# Fitting a nanobody to the helical face of an EthD domain

The surface this nanobody covers is a largely helical patch, edged by strands, where methionines and other nonpolar side chains lie among polar glutamines. It belongs to an EthD domain-containing protein from Sphingomonas.

Target sequence: MMVTMTVLYPYDAEKPFDEAYFTATHVPLLKEVWGDAVTVVSVHHALAGLSGDPAFSTIAQVDFASMEAFQQAMAQPRSAEVQGDVVNYSGVVPQVQLSRKVA

Starting nanobody: EVQLQESGGGLVQAGGSLRLSCAASGRTSSIVSRGWFRQAPGKEREFVAEIFPFDGDTYYADSVKGRFTISRDNAKNTVYLQMNSLKPEDTAVYYCAALVYRGGFKTYWGQGTQVTVSS

Computed backbone of the complex, before any changes:
Amino acid sequence: MMVTMTVLYPYDAEKPFDEAYFTATHVPLLKEVWGDAVTVVSVHHALAGLSGDPAFSTIAQVDFASMEAFQQAMAQPRSAEVQGDVVNYSGVVPQVQLSRKVA
Amino acid sequence: EVQLQESGGGLVQAGGSLRLSCAASGRTSSIVSRGWFRQAPGKEREFVAEIFPFDGDTYYADSVKGRFTISRDNAKNTVYLQMNSLKPEDTAVYYCAALVYRGGFKTYWGQGTQVTVSS
């Protein structure tokens, strides 16, 4: 069963999301550390809010091959490096949800 | 901080059963899931079983499916691992684990309990 970690970066005009760092450095880092445990990384940057400002500047979704793969990935010591990298591209605290894919 | 204490390990013959217990204390409100890992000599620590308190769903490594059952007692803040049909390859130090999310995922570990399955 596939597990998805959804990471939602709240929009803040004074604390912009560093898209270049995220795509060029952070995503390659997570792929290096979590390897084959990660099957898909989907990253979307806001084009607009359709009722005022967008709620989130960026939405990232990381699919893991299974619950076992996710748990093994999170148990690796280097996972702290991946998750600690957030200070280098975001001035906001992300909201995070763990979900199972149903469709 | 979360503190975890395992108990229930020991020596058992192949085909036998054991039940492990793990009591949690400290800041338990931020726990996302409770589970078990194991580590055999010369091997990496590997996932065994997990329970998510949000919906009660359980997950197992393929190597233990159908033989092991994870459960919990919320009143005692304790999770259990019922291990049936034990095999020599189940011999390992078993670690209770708590997955916590606070600005990032972090796993807290117990001290471990030895399970030895003799042939």
């Amino acid at each position: 069963m596939m597990v998805t970690m959804t990471v939602l970066y709240p929009y803040d005009a004074e604390k912009p999301f560093d898209e270049a760092y995220f795509t060029a450095t952070h995503v390659p880092l997570l792929k290096e550390v979590w390897g084959d445990a990660v099957t898909v990384v989907s990253v979307h940057h806001a084009l607009a809010g359709l009722s005022g400002d967008p709620a989130f500047s960026t939405i990232a979704q990381v699919d893991f091959a299974s619950m076992e793969a996710f748990q093994q990935a999170m148990a690796q010591p280097r996972s702290a490096e991946v998750q600690g990298d957030v200070v280098n591209y975001s001035g906001v605290v992300p909201q995070v949800q763990l979900s199972r894919k149903v469709a | 901080e979360v503190q975890l204490q395992e108990s229930g390990g020991g020596l058992v013959q192949a085909g036998g059963s054991l039940r492990l217990s793990c009591a949690a204390s400290g800041r338990t409100s931020s726990i996302v899931s409770r589970g078990w890992f194991r580590q055999a000599p010369g091997k990496e620590r590997e996932f065994v079983a997990e329970i998510f308190p949000f919906d009660g769903d359980t997950y197992y490594a393929d190597s233990v499916k159908g033989r092991f059952t994870i459960s919990r007692d919320n009143a005692k803040n304790t999770v259990y691992l019922q291990m049936n049909s034990l095999k020599p390859e189940d011999t390992a130090v078993y670690y209770c684990a708590a997955l916590v999310y606070r600005g990032g995922f972090k796993t807290y570990w117990g001290q471990g309990t030895q399970v030895t399955v003799s042939s």

All structures and binding outcomes here are computed, and none has been tested at the bench. Numbering runs sequentially along each chain, without an antibody scheme. Every substitution is in the binder, and each variant is built on and compared with the running best, initially the starting nanobody.

## The binding loops and the helical face

What happens with E to R at position 50, L to M at position 99 and Y to D at position 101? E50 hydrogen-bonds to target Q71, L99 rests on target F70 and M74, and Y101 meets target V96.

Result: The variant is predicted to impair binding severely, and no reliable pose emerges. Three contacting residues change together, so none can be singled out.

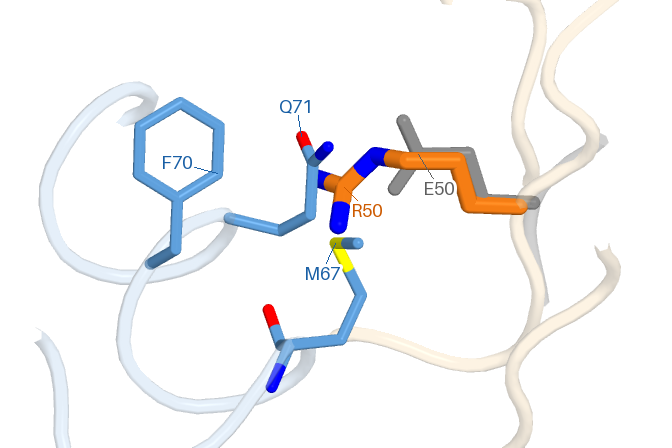
E to R at position 50, overlaid on the earlier pose near target M67, F70 and Q71, with the old side chain gray, the new one orange and target residues blue. The close-ups each come from a single predicted structure, whose polar contacts are dashed; a bond that most other predictions lack is treated as absent in the text.

How about S to D at position 33 with F to L at position 105? S33 grazes target Q71. F105 lies against target M5, F70, M74, Q83 and V96, and its backbone hydrogen-bonds to Q83.

Result: The pair is predicted to be strongly deleterious, leaving the pose uncertain. Leucine may cover too little of this mostly nonpolar patch, though the aspartate could also matter.

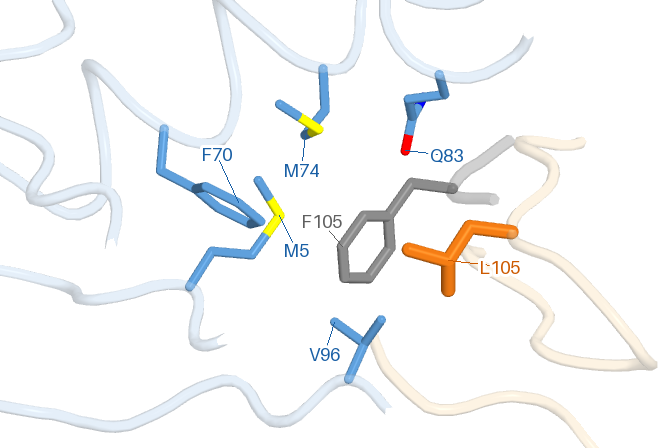
F to L at position 105, overlaid on the earlier pose beside target M5, F70, M74, Q83 and V96.

What follows from Y to R at position 101 and G to R at position 104? Y101 contacts target V96, while G104 only brushes target Q83.

Result: Predicted binding falls sharply, with no dependable pose. Two long, charged side chains may be poor partners for the nonpolar surface nearby.

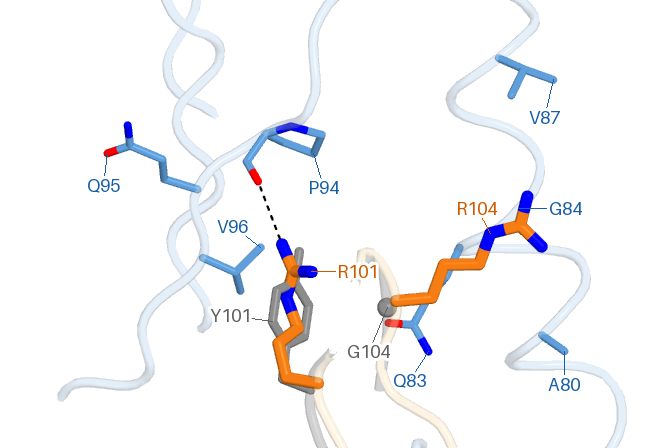
Arginines at positions 101 and 104, with target Q83, P94, V96 and their neighbors.

What does F to I at position 105 do alone? The ring being replaced spans target M5, F70, M74, Q83 and V96.

Result: This single substitution is predicted to impair binding greatly, and the binder cannot be placed with confidence. Isoleucine is still hydrophobic, so the site probably needs the ring's size and flat shape too.

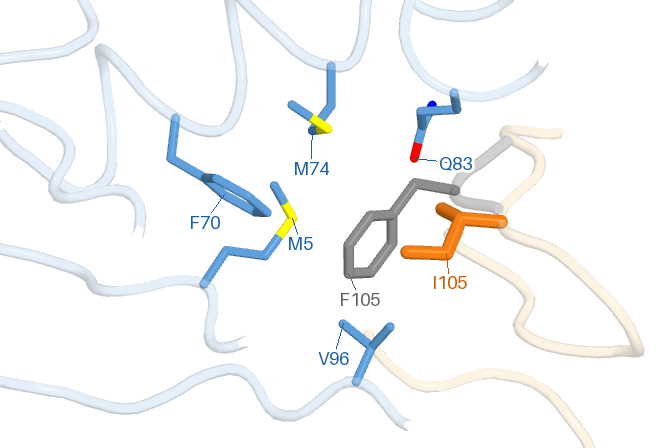
F to I at position 105, overlaid on the earlier pose among target M5, F70, M74, Q83 and V96.

And G to Y at position 103? This CDR3 glycine makes no consistent contact with the target.

Result: Tyrosine is predicted to improve binding, and the variant becomes the running best. It makes no consistent contact either, so contacts do not explain the gain. Replacing a flexible glycine might steady the loop.

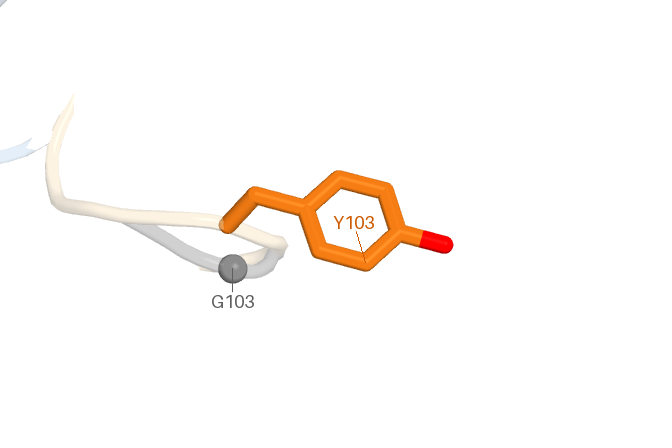
G to Y at position 103, with no target residue close enough to draw.

What comes of Y to E at position 101, G to F at position 104 and T to A at position 107? Y101 meets target V96, G104 skims target Q83, and T107 lightly touches target M74 and A75.

Result: Together they are predicted to be highly deleterious, and no trustworthy pose forms. Losing the tyrosine's contact may contribute, but the effects cannot be separated.

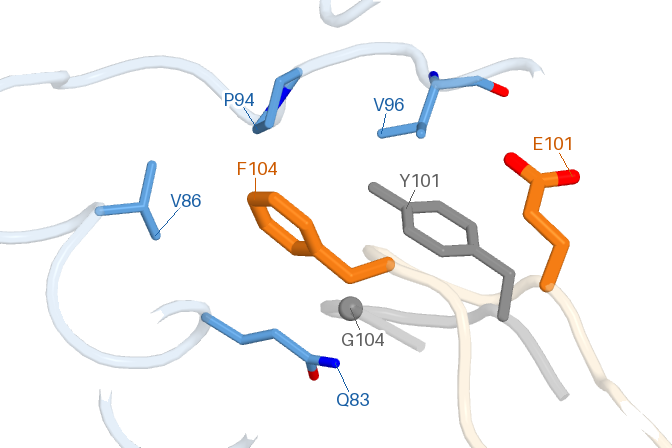
G to F at position 104 and Y to E at position 101, near target Q83, V86, P94 and V96.

How does Y to W at position 59 fare with G to P at position 104? Y59 leans on target M1 and M67, and G104 sits at the edge of target Q83.

Result: A large loss of binding is predicted, with the pose unresolved. Proline may restrict CDR3, or tryptophan may crowd the methionines.

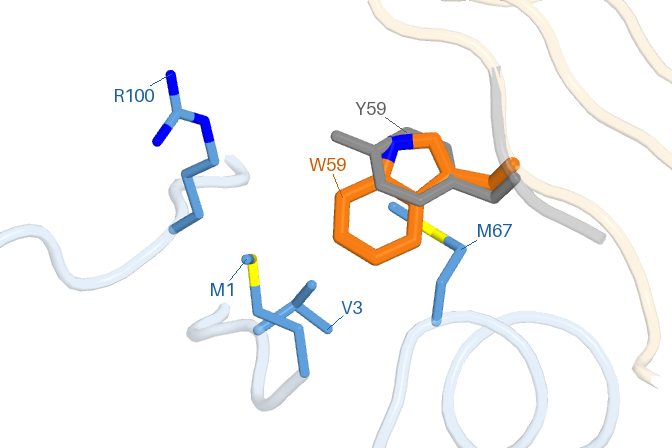
Y to W at position 59, with target M1, V3, M67 and R100.

What about V to T at position 32 and L to P at position 99? V32 just reaches target L98, while L99 sits against target F70 and M74.

Result: The combination is predicted to impair binding heavily and yields no convincing pose. Proline removes both leucine's reach and a backbone NH, which could unsettle the base of CDR3.

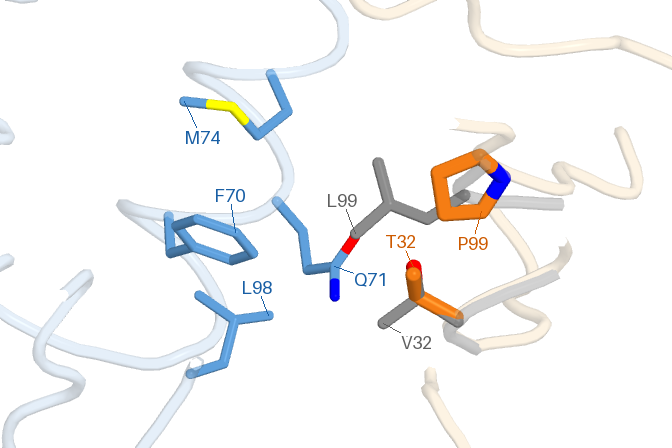
L to P at position 99 and V to T at position 32, overlaid on the earlier pose near target F70, Q71, M74 and L98.

## CDR3 and the surface around target Q83

What is the effect of R to M at position 34, R to G at position 102, G to F at position 104 and K to Y at position 106? Of the old residues, only G104 touches the target with any regularity, faintly, at Q83.

Result: The set is predicted to be beneficial and becomes the running best. The pose shifts. F104 settles against target M5, W34, M74, V82 and Q83, and the backbones of G102 and F104 hydrogen-bond to Q83. Y106 covers target Q71, M74 and A75, forming a backbone-to-backbone hydrogen bond with M74. Binder M34 makes no steady contact.

Binder F105 now reaches target S79 and A80, while binder F52 loses target L98, Y59 loses target M1, and D62 approaches the like-charged target E68. The added aromatic burial plausibly outweighs these costs, though no substitution is isolated. F104 also appeared in an earlier, unfavorable variant, so context seems to matter.

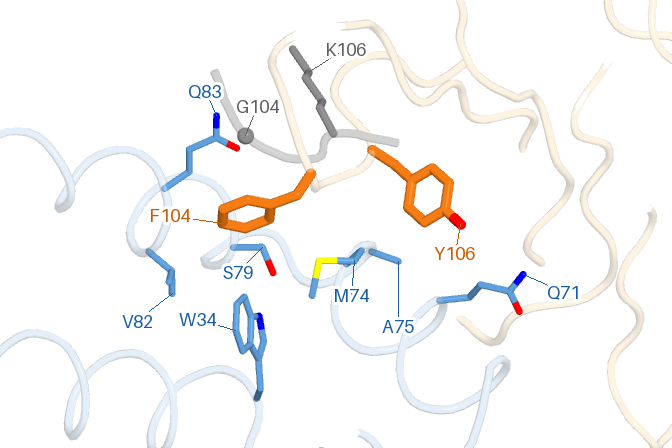
G to F at position 104 and K to Y at position 106, with target W34, Q71, M74, A75, S79, V82 and Q83.

What happens with D to E at position 57 and Y to E at position 101? In the current pose, neither old residue has a steady target contact.

Result: Binding is predicted to improve, and both are carried forward. Neither glutamate gains a lasting contact, so the cause is unclear. Position 101 may accept a charge now that it no longer rests on target V96.

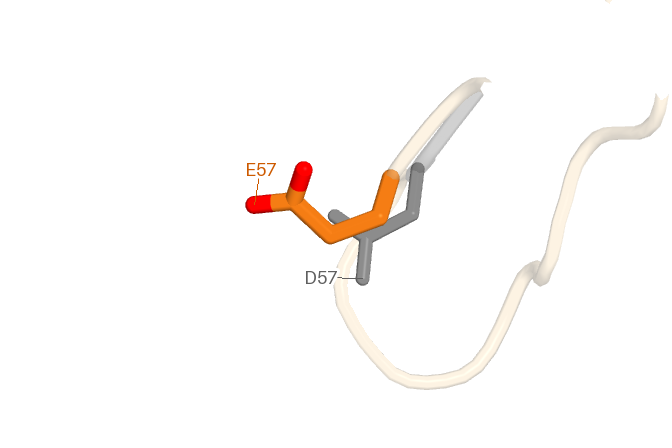
D to E at position 57, with no target residue within drawing range.

How do G to Q at position 102 and F to L at position 104 compare? Both old backbones bond to target Q83, and F104 fills the pocket lined by target M5, W34, M74 and V82.

Result: They are predicted to be very deleterious. Both hydrogen bonds survive and binder Y103 leans on target Q83, but L104 trades the pocket for target V96. That lost packing is a likely cause.

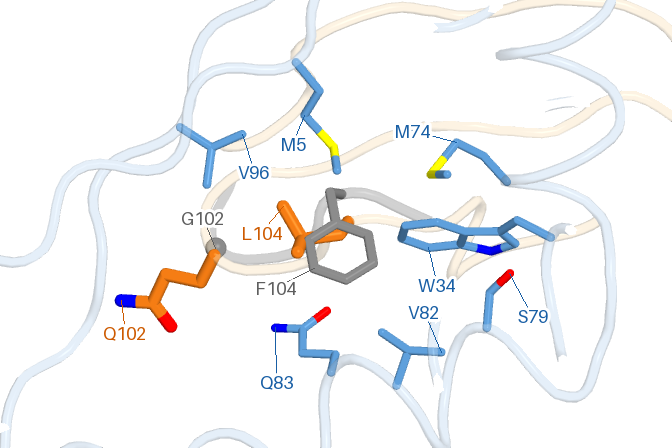
F to L at position 104 and G to Q at position 102, with target M5, W34, M74, V82, Q83 and V96.

## CDR2 and CDR3 along the target's methionines

What do F to W at position 52, F to R at position 54 and T to A at position 107 bring? F52 rests on target M67, and the other two have no stable contact.

Result: This trio is predicted to improve binding, making a new running best. W52 keeps target M67 and reaches L98, while R54 and A107 stay out of steady contact. The larger ring bridging two nonpolar residues is a plausible explanation, although it is not tested alone.

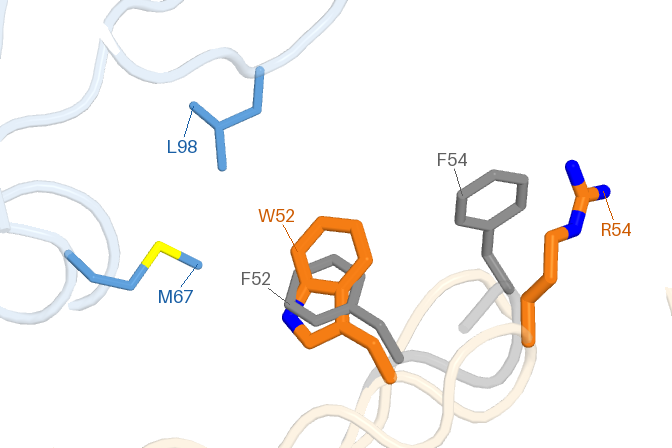
F to W at position 52 and F to R at position 54, with target M67 and L98.

What about Y to F at position 59, F to L at position 104 and F to S at position 105? Y59 touches target M67, F104 occupies its pocket, and F105 covers target M74, S79, A80 and Q83.

Result: The variant is predicted to impair binding drastically. F59 keeps target M67, but L104 packs only against target M5 and V96, and S105 only against S79. Shrinking both CDR3 rings probably strips away too much nonpolar contact.

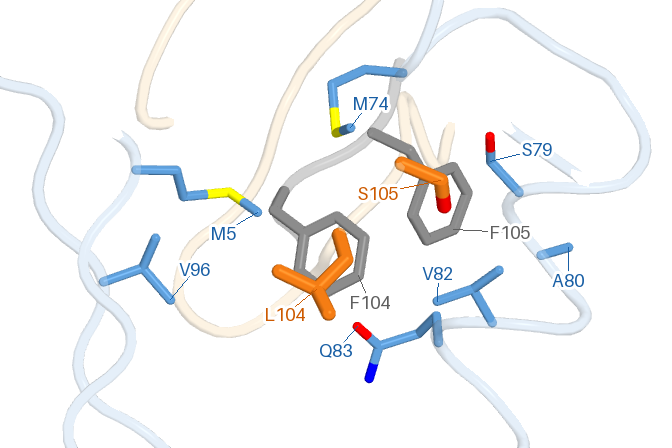
F to L at position 104 and F to S at position 105, near target M5, M74, S79, A80, V82, Q83 and V96.

And F to W at both positions 104 and 105? The two phenylalanines share target M74 and Q83, with F104 also reaching target M5, W34 and V82.

Result: The pair is predicted to be deleterious. W105 keeps its partners and adds a hydrogen bond to target Q83. W104 leaves target M5, W34 and M74 for V7, V86, P94 and V96, suggesting that it fits the original pocket poorly.

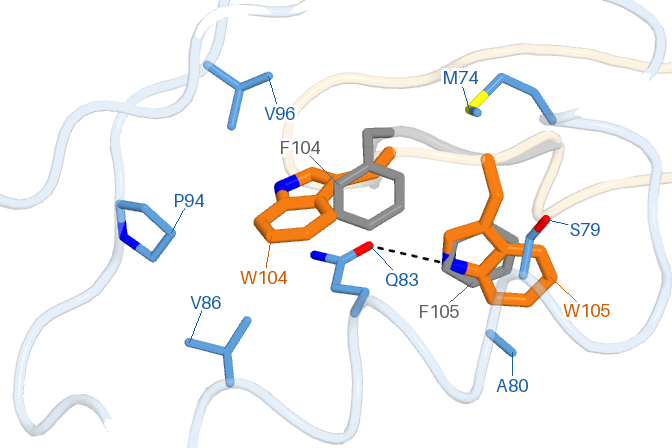
Tryptophans at positions 104 and 105, with target M74, S79, A80, Q83, V86, P94 and V96.

What follows from S to A at position 33, G to A at position 102, and Y to P at positions 103 and 106? S33 has no steady contact, G102 bonds to target Q83, Y103 grazes it, and Y106 packs against and bonds to target M74.

Result: Predicted binding drops steeply, and no credible pose remains. Two prolines could distort CDR3, and P106 has no backbone NH to donate.

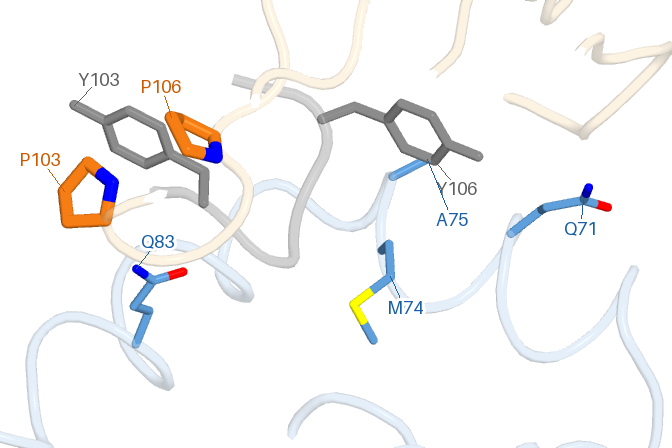
Prolines at positions 103 and 106, overlaid on the earlier pose near target Q71, M74, A75 and Q83.

How does Y to D at position 59 fare with Y to W at position 103? Y59 lies on target M67, while Y103 skims target Q83.

Result: A major impairment of binding is predicted. D59 still touches target M67, W103 presses on target Q83, and binder F47 gains target Q72, so the contacts explain little. A charge against methionine may be costly.

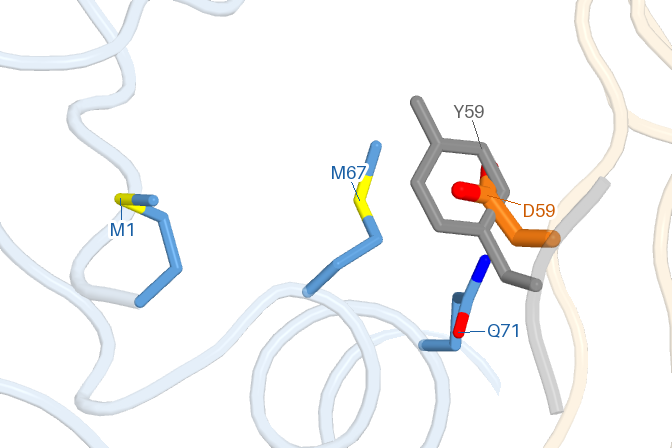
Y to D at position 59, with target M1, M67 and Q71.

What does Y to I at position 106 do alone? The tyrosine spans target Q71, M74 and A75 and bonds to the M74 backbone.

Result: Isoleucine is predicted to impair binding. It keeps the hydrogen bond and touches target M74 and A75, but loses Q71. Binder L99 gains target F70, while F104 and F105 both lose target M74, hinting that the tyrosine helps seat its neighbors.

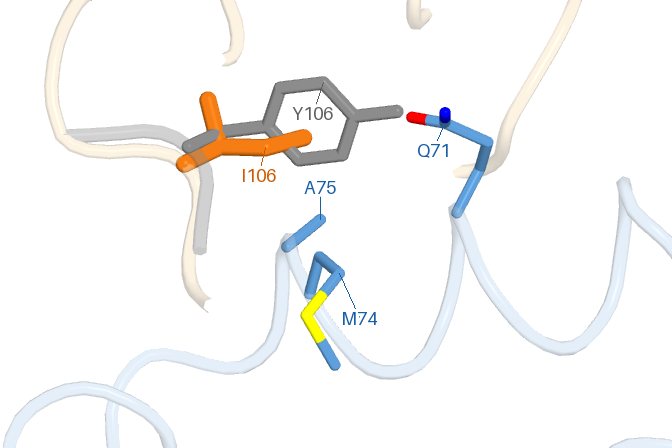
Y to I at position 106, beside target Q71, M74 and A75.

## The whole interface

The best design is the variant that introduces W52, R54 and A107. It also carries M34, E57, E101, G102, Y103, F104 and Y106, and is predicted to bind far better than the starting nanobody, with a confidently modelled interface.

Final nanobody: EVQLQESGGGLVQAGGSLRLSCAASGRTSSIVSMGWFRQAPGKEREFVAEIWPRDGETYYADSVKGRFTISRDNAKNTVYLQMNSLKPEDTAVYYCAALVEGYFFYAYWGQGTQVTVSS

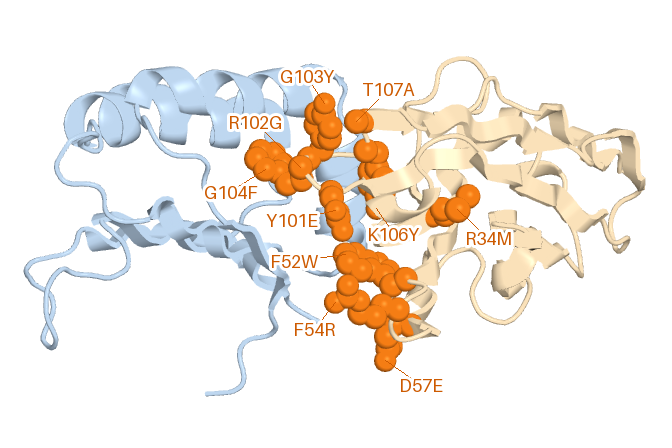
The final complex, with the target pale blue, the binder pale orange and side chains that differ from the start as orange spheres.

The predictions favor three aromatic CDR3 residues gathered around target M74: F104 in the pocket by target M5, W34 and V82, F105 across target S79 and A80, and Y106 along target Q71 and A75. Backbone hydrogen bonds link binder G102 and F104 to target Q83, and Y106 to target M74.

In CDR2, the favored design has W52 and Y59 on target M67, with E50 hydrogen-bonding to target Q71. Its framework residues F37, R45, F47 and W109 hold the target helix between E68 and A75.

The predictions argue against smaller, nonaromatic side chains at binder positions 104 to 106 and paired tryptophans at 104 and 105. With less certainty, since other substitutions accompany them, they also disfavor prolines in CDR3 and a charge at position 59.